Antibody variants against a bdelloid rotifer DED protein

A binder at this site has to cover hydrophobic side chains interspersed with acidic and basic ones, burying the nonpolar surface without stranding charges away from water. The surface is mostly helical and belongs to a DED domain-containing protein from Bdelloidea, and the binder is an antibody Fv.

Target sequence: MDQNSLRLRTLLIDIGDKLSNDDRITLGFLLADDVPRRDLDTIARDKRTSMNIIWETLINRQKITPENVDYLILRLENIRRMDLVRQLKQYSSTVKSGNPVVKSSTSSDLFNRIDP

Starting Fv: VH: EVQLVESGGGLVQPGGSLRLSCAASGFTFSIYEMNWVRQAPGKGLEWVGEIRIKAPGYTTHYAESVKGRFTISRDDSKNSLYLQMNSLKTEDTAVYYCARIDTIDLSILNPEYGRPPWGQGTTVTVSS VL: DIVMTQTPLSLSVTPGQPASISCKSSQSLLDDYDFLYLNWVLQKPGQSPQRLIYEASSRDSGVPDRFSGSGSGTDFTLKISRVEAEDVGVYYCMQTLKHLTFGQGTKLEIK

All structures and changes in binding described here are computed, with nothing measured. Numbering is sequential along each chain. Antibody residues are marked heavy or light, and all others belong to the target. Each variant is made from and compared with the baseline, the best design so far.

1. Leucine in place of heavy Ile53, with tyrosine in place of light Phe35, is favored by the calculation and becomes the baseline. The light-chain ring still rests on target Met82, while the leucine only grazes Leu30, against which the isoleucine was packed. The pose shifts, and heavy Thr103 gains a hydrogen bond to Glu77. That bond may contribute, but neither mutation can be credited separately.

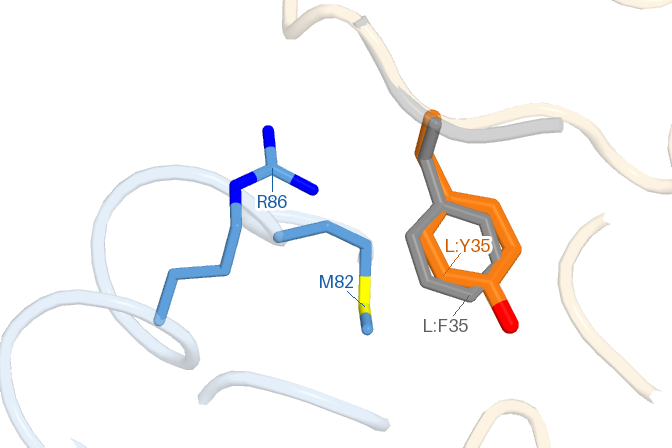
Tyrosine in place of light Phe35 near Met82 and Arg86, with the old side chain gray, the new one orange and target residues blue. In every panel, a dashed line is a polar contact in that particular model; the text counts only contacts that most of the models share.

2. Tryptophan in place of heavy Leu109 is strongly disfavored by the calculation. The leucine lies against Asp70 and Ile73 and makes a backbone hydrogen bond to Lys96. The variant has no reliable pose, so it is only an inference that the large indole cannot be accommodated.

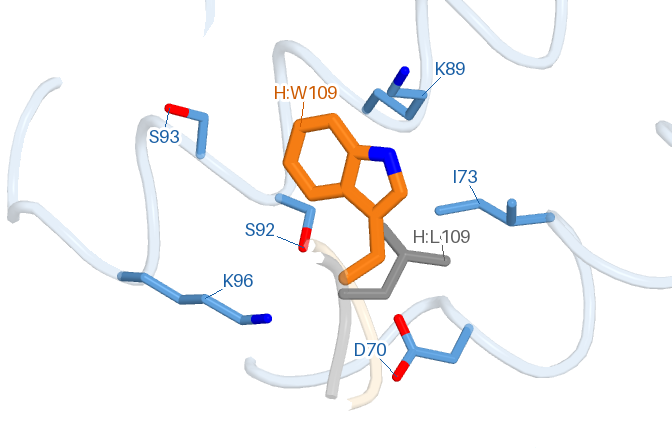
Tryptophan in place of heavy Leu109, laid onto the baseline pose near target Asp70, Ile73, Lys89 and Lys96.

3. With arginine in place of heavy Tyr113 and phenylalanine in place of light Tyr35, the predicted effect is strongly negative. In the baseline, the heavy tyrosine touches and hydrogen-bonds to Asp70, and the light one covers Met82. Arginine might seem a natural partner for aspartate, but no dependable complex emerges, and the two effects cannot be separated.

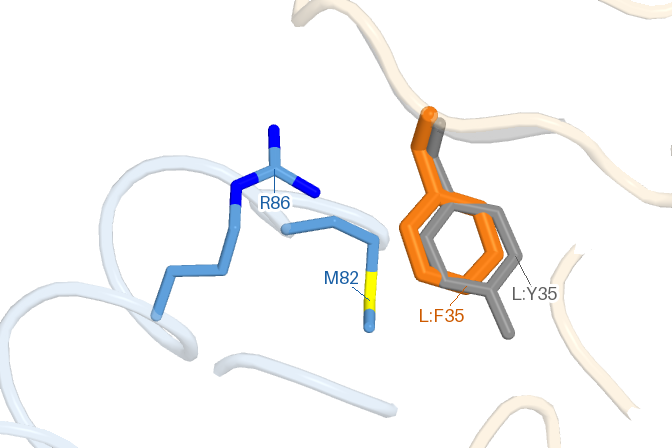
Phenylalanine in place of light Tyr35, laid onto the baseline pose beside target Met82 and Arg86.

4. Tyrosine in place of light Leu97 is predicted to be harmless, but brings no gain and is not kept. Both residues hydrogen-bond to Arg80 through the backbone, which probably explains the tolerance for this exchange. Elsewhere, heavy Ile31 picks up contact with Arg75.

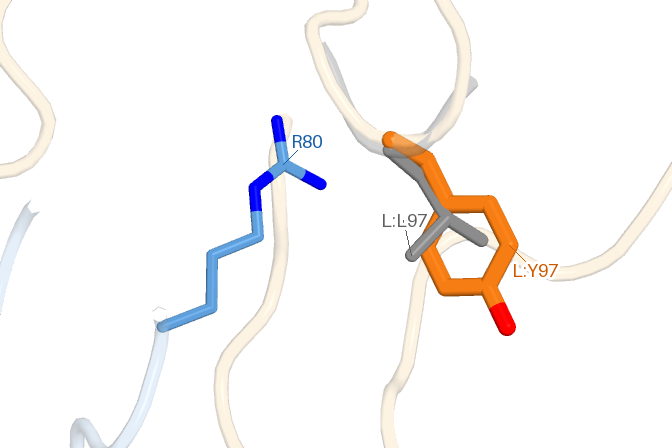
Tyrosine in place of light Leu97, beside target Arg80.

5. Glutamate in place of light Tyr33 is expected to give a much weaker binder. The tyrosine lies across Arg81 and Asp83, with a backbone hydrogen bond to Arg86, whereas the variant cannot be placed with confidence. Losing the ring and bringing a carboxylate near Asp83 plausibly outweigh any attraction to the arginines.

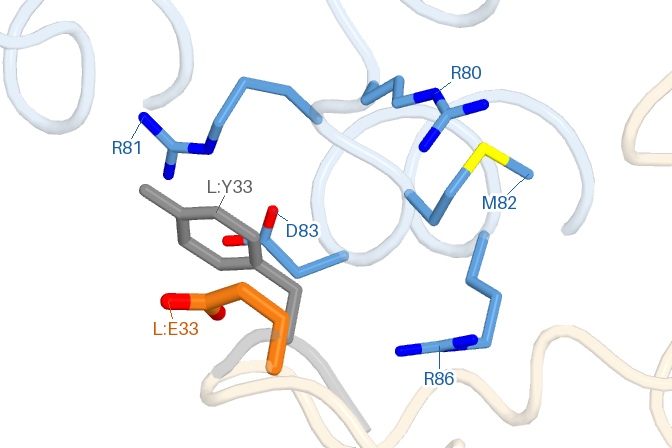
Glutamate in place of light Tyr33, laid onto the baseline pose near target Arg81, Asp83 and Arg86.

6. Threonine in place of heavy Ile104, with glycine in place of light Asp34, is inferior by the score. The threonine keeps the backbone bond to Glu77, trades packing on Val85 for Met82, and hydrogen-bonds to Lys89. The glycine, like the aspartate, only brushes Arg86, but neighboring light Tyr33 loses its backbone bond to that arginine. Poorer cover of Val85 or a looser light-chain loop could be responsible.

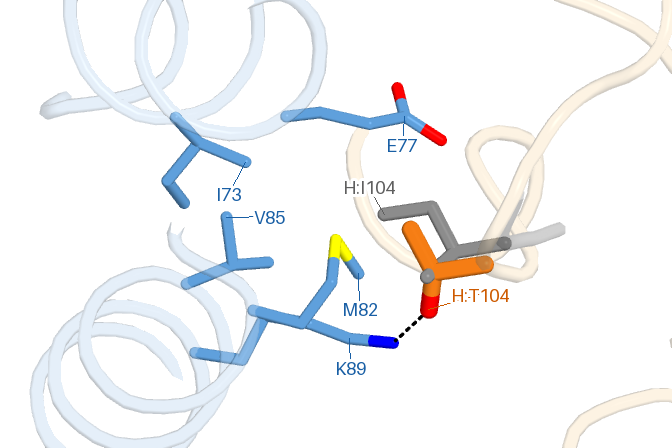
Threonine in place of heavy Ile104, among target Glu77, Met82, Val85 and Lys89.

7. Aspartate in place of light Tyr37 is predicted to be very harmful. The tyrosine leans on Arg80, and the variant finds no convincing pose. A short carboxylate, despite its complementary charge, is apparently no substitute for a broad ring against this arginine.

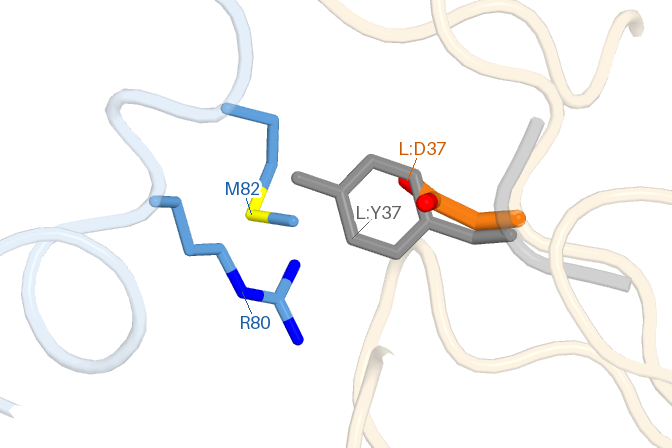
Aspartate in place of light Tyr37, laid onto the baseline pose beside target Arg80 and Met82.

8. The calculation disfavors leucine in place of heavy Tyr113. The packing and hydrogen bond with Asp70 both disappear, and no persistent contact replaces them. Leucine has no hydroxyl and probably lacks the reach.

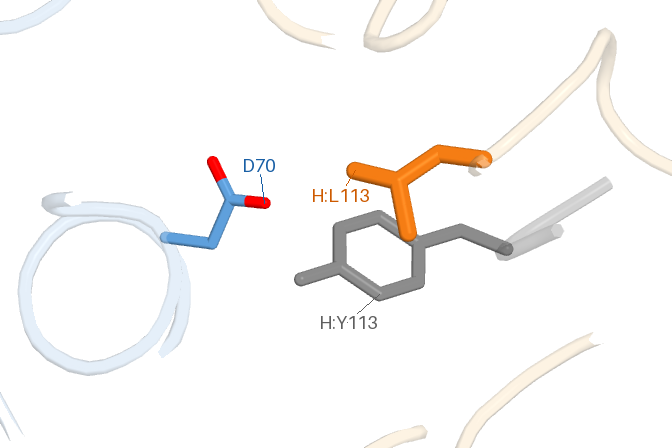
Leucine in place of heavy Tyr113, near target Asp70.

9. Isoleucine in place of light Tyr54, with valine in place of light Leu97, is far inferior by the score. The framework tyrosine only skims Lys89, and the leucine engages Arg80 through its backbone. These contacts do not explain so large a loss, and the variant offers no trustworthy pose to examine.

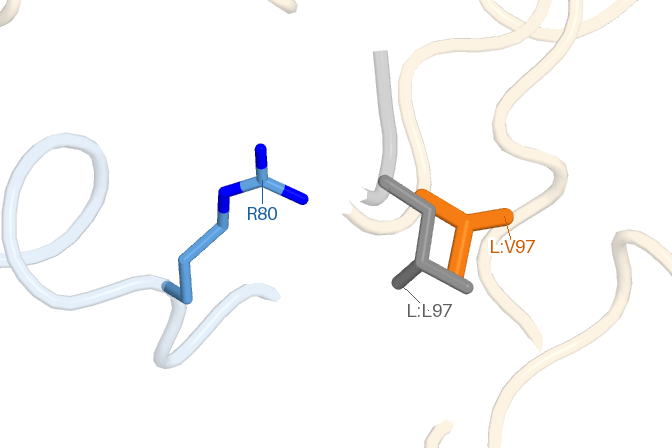
Valine in place of light Leu97, with target Arg80.

10. Leucine in place of heavy Thr103, with serine in place of heavy Leu109, is superior by the score, and both are carried forward. The new leucine gives up threonine's side-chain hydrogen bond to Glu77 but keeps the backbone bond and the packing against Glu77 and Met82. The serine touches Lys96, without the former backbone bond or the packing on Asp70 and Ile73. Heavy Ile31 gains contact with Leu74 and Arg75. Against that, heavy Ile104 loses its backbone bond to Glu77, heavy Tyr113 lets go of Asp70, and heavy Asp102 approaches the like-charged Glu77. Better nonpolar burial beside Met82 may pay for these losses, though neither mutation is tested alone.

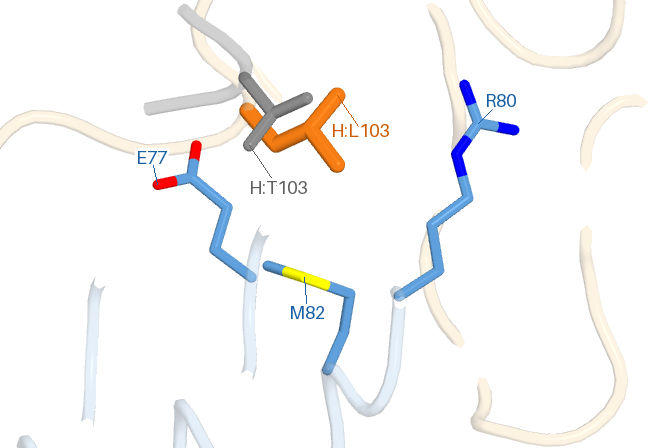
Leucine in place of heavy Thr103, among target Glu77, Arg80 and Met82.

11. Tyrosine in place of heavy Pro56 is predicted to be helpful and joins the baseline. Proline makes no lasting contact, whereas tyrosine reaches from the second heavy-chain loop to Thr26, Leu30 and Asn78, hydrogen-bonding to the last. Heavy Ile31 loses its packing on Leu74 and Arg75 and its backbone bond to Asn78, but a ring with a polar tip seems to suit this mixed patch well enough to outweigh that.

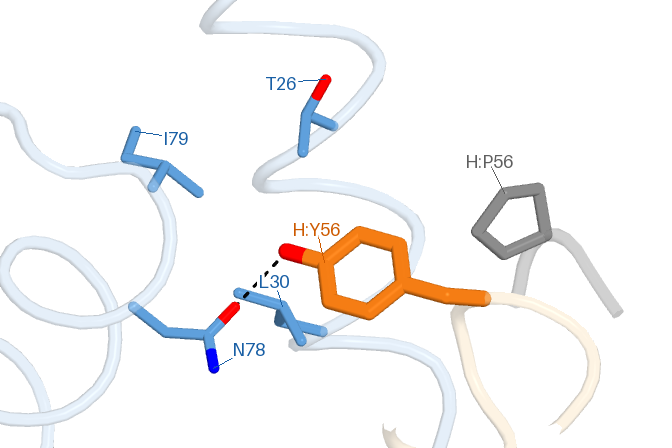
Tyrosine in place of heavy Pro56, near target Thr26, Leu30, Asn78 and Ile79.

12. For histidine in place of heavy Leu106 and arginine in place of heavy Asn110, the predicted effect is about neutral, so the baseline stands. The histidine keeps Leu74, loses Ile73 and hydrogen-bonds to Glu77. The arginine turns a glancing contact with Asp70 into a salt bridge, while heavy Ile104 slips off Glu77. The polar gains may simply be offset by lost packing and the cost of shedding water.

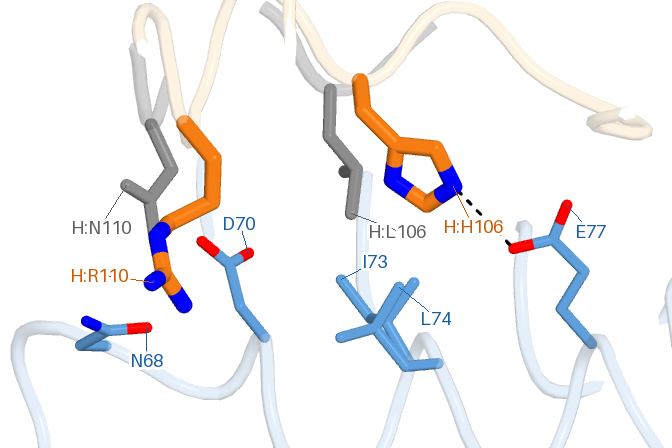
Histidine in place of heavy Leu106 and arginine in place of heavy Asn110, near target Asp70, Ile73, Leu74 and Glu77.

13. With lysine in place of heavy Leu53, the Fv is expected to be a weaker binder. Lysine settles against Leu30 and Asn78, which leucine hardly reaches, and hydrogen-bonds to the Asn78 backbone. However, the pose shifts and heavy Tyr56 loses its hold on those same residues. The two side chains appear to compete, and added contacts from heavy Ile31 and heavy Ile104 do not make up the difference.

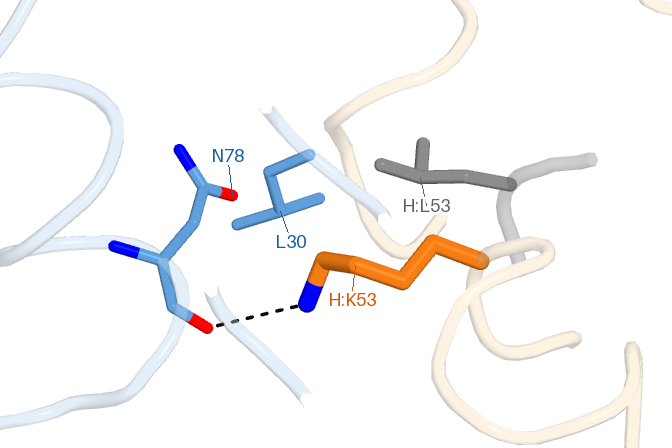
Lysine in place of heavy Leu53, beside target Leu30 and Asn78.

14. Leucine in place of heavy Ile31, with phenylalanine in place of heavy Ser109, is disfavored by the calculation. Heavy position 31 stays at the fringe of the interface. The phenylalanine, replacing a serine now scarcely in contact, meets Ile73 and Lys89 and makes a backbone bond to Lys96. Heavy Tyr113 regains its bond to Asp70, while heavy Ile104 loses packing on Glu77. The contacts give no clear reason for the decline.

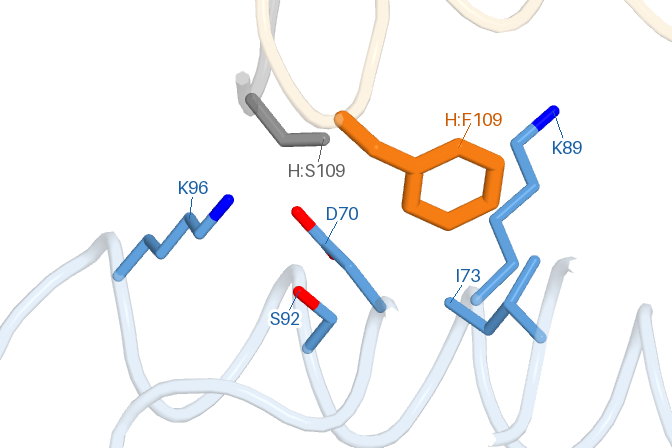
Phenylalanine in place of heavy Ser109, near target Asp70, Ile73, Lys89 and Lys96.

15. Arginine in place of heavy Tyr56, with histidine in place of light Tyr35, is predicted to be harmful. Arginine hydrogen-bonds to both the side chain and backbone of Asn78 but loses the ring's packing on Thr26, Leu30 and Asn78. Histidine still touches Met82. The lost packing is a plausible cause, although a more polar ring against methionine could also contribute.

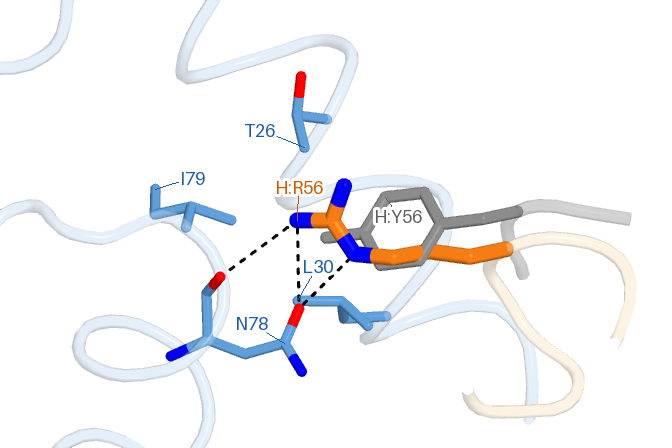
Arginine in place of heavy Tyr56, near target Thr26, Leu30, Asn78 and Ile79.

16. Proline in place of heavy Ile108, with phenylalanine in place of heavy Ser109, is roughly level by the score and is not adopted. The old residues have little or no target contact, and neither new one engages it steadily. The pose shifts and heavy Ile31 reaches Leu74. This stretch of loop appears to contribute little in either arrangement.

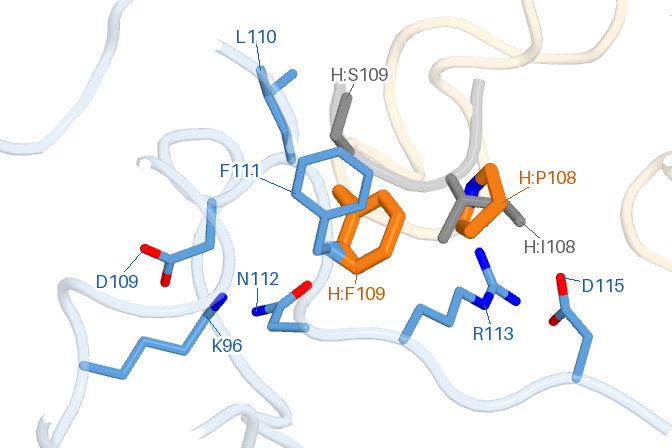
Proline in place of heavy Ile108 and phenylalanine in place of heavy Ser109, with target Lys96, Asp109, Leu110 and Phe111.

17. The predicted effect of proline in place of heavy Tyr56, with phenylalanine in place of light Tyr37, is negative. Proline forfeits the contacts with Thr26, Leu30 and Asn78, while phenylalanine preserves the packing on Arg80. Heavy Ile31 gains Leu30 and Arg75, and heavy Ser109 bonds to Asp70, without restoring the balance. Variant 11 suggests that losing heavy Tyr56 accounts for at least part of the decline.

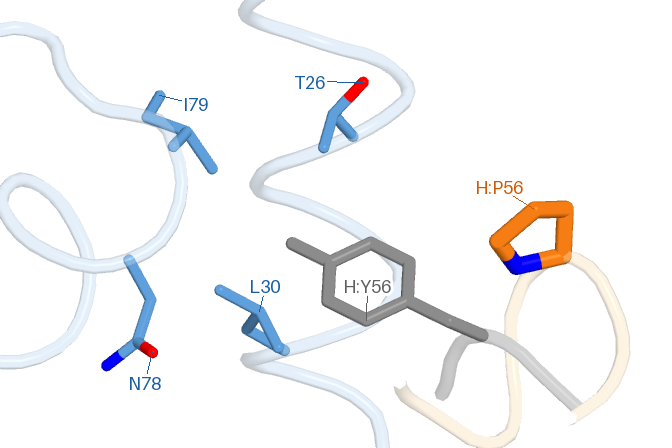
Proline in place of heavy Tyr56, near target Thr26, Leu30, Asn78 and Ile79.

The best design overall is variant 11, which carries heavy Leu53, heavy Tyr56, heavy Leu103, heavy Ser109 and light Tyr35. Its interface is modelled with confidence, and it is expected to be a much stronger binder than the starting Fv.

Final Fv: VH: EVQLVESGGGLVQPGGSLRLSCAASGFTFSIYEMNWVRQAPGKGLEWVGEIRLKAYGYTTHYAESVKGRFTISRDDSKNSLYLQMNSLKTEDTAVYYCARIDLIDLSISNPEYGRPPWGQGTTVTVSS VL: DIVMTQTPLSLSVTPGQPASISCKSSQSLLDDYDYLYLNWVLQKPGQSPQRLIYEASSRDSGVPDRFSGSGSGTDFTLKISRVEAEDVGVYYCMQTLKHLTFGQGTKLEIK

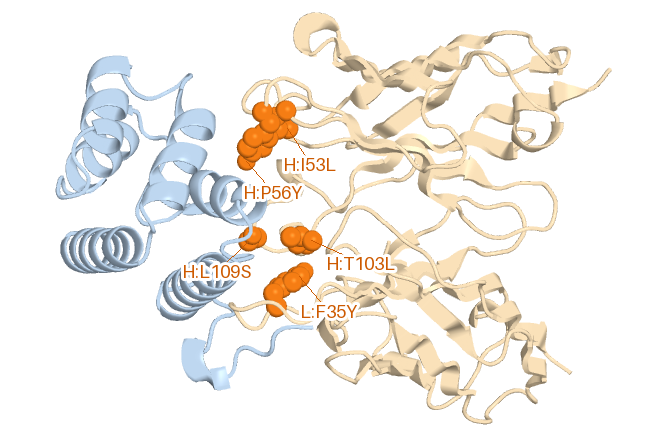
The final complex, with the target pale blue, the binder pale orange and side chains that differ from the start as orange spheres.

The predictions favor a binder that lays nonpolar and aromatic side chains over this surface and meets its charges largely through backbone hydrogen bonds. In the third heavy-chain loop, that means aliphatic residues at 103, 104 and 106, covering Ile73, Leu74, Glu77, Met82 and Val85. Tyrosine is preferred at heavy 56, against Thr26, Leu30 and Asn78, and at heavy 113, beside Asp70 and Leu74. In the light chain, the favored design sets tyrosines at 33, 35 and 37 along the stretch from Arg80 to Asp83. The backbone of light 96 and 97 holds Arg80, while Arg86 is held by the backbone of light 33 and 34 and a salt bridge from light Glu55.

The calculations argue against exchanging interface rings for charged residues, especially acids at light 33 or 37. They also disfavor tryptophan at heavy 109 and lysine at heavy 53. An added hydrogen bond or salt bridge is not, in these variants, a reliable predicted gain when existing packing is given up to make it.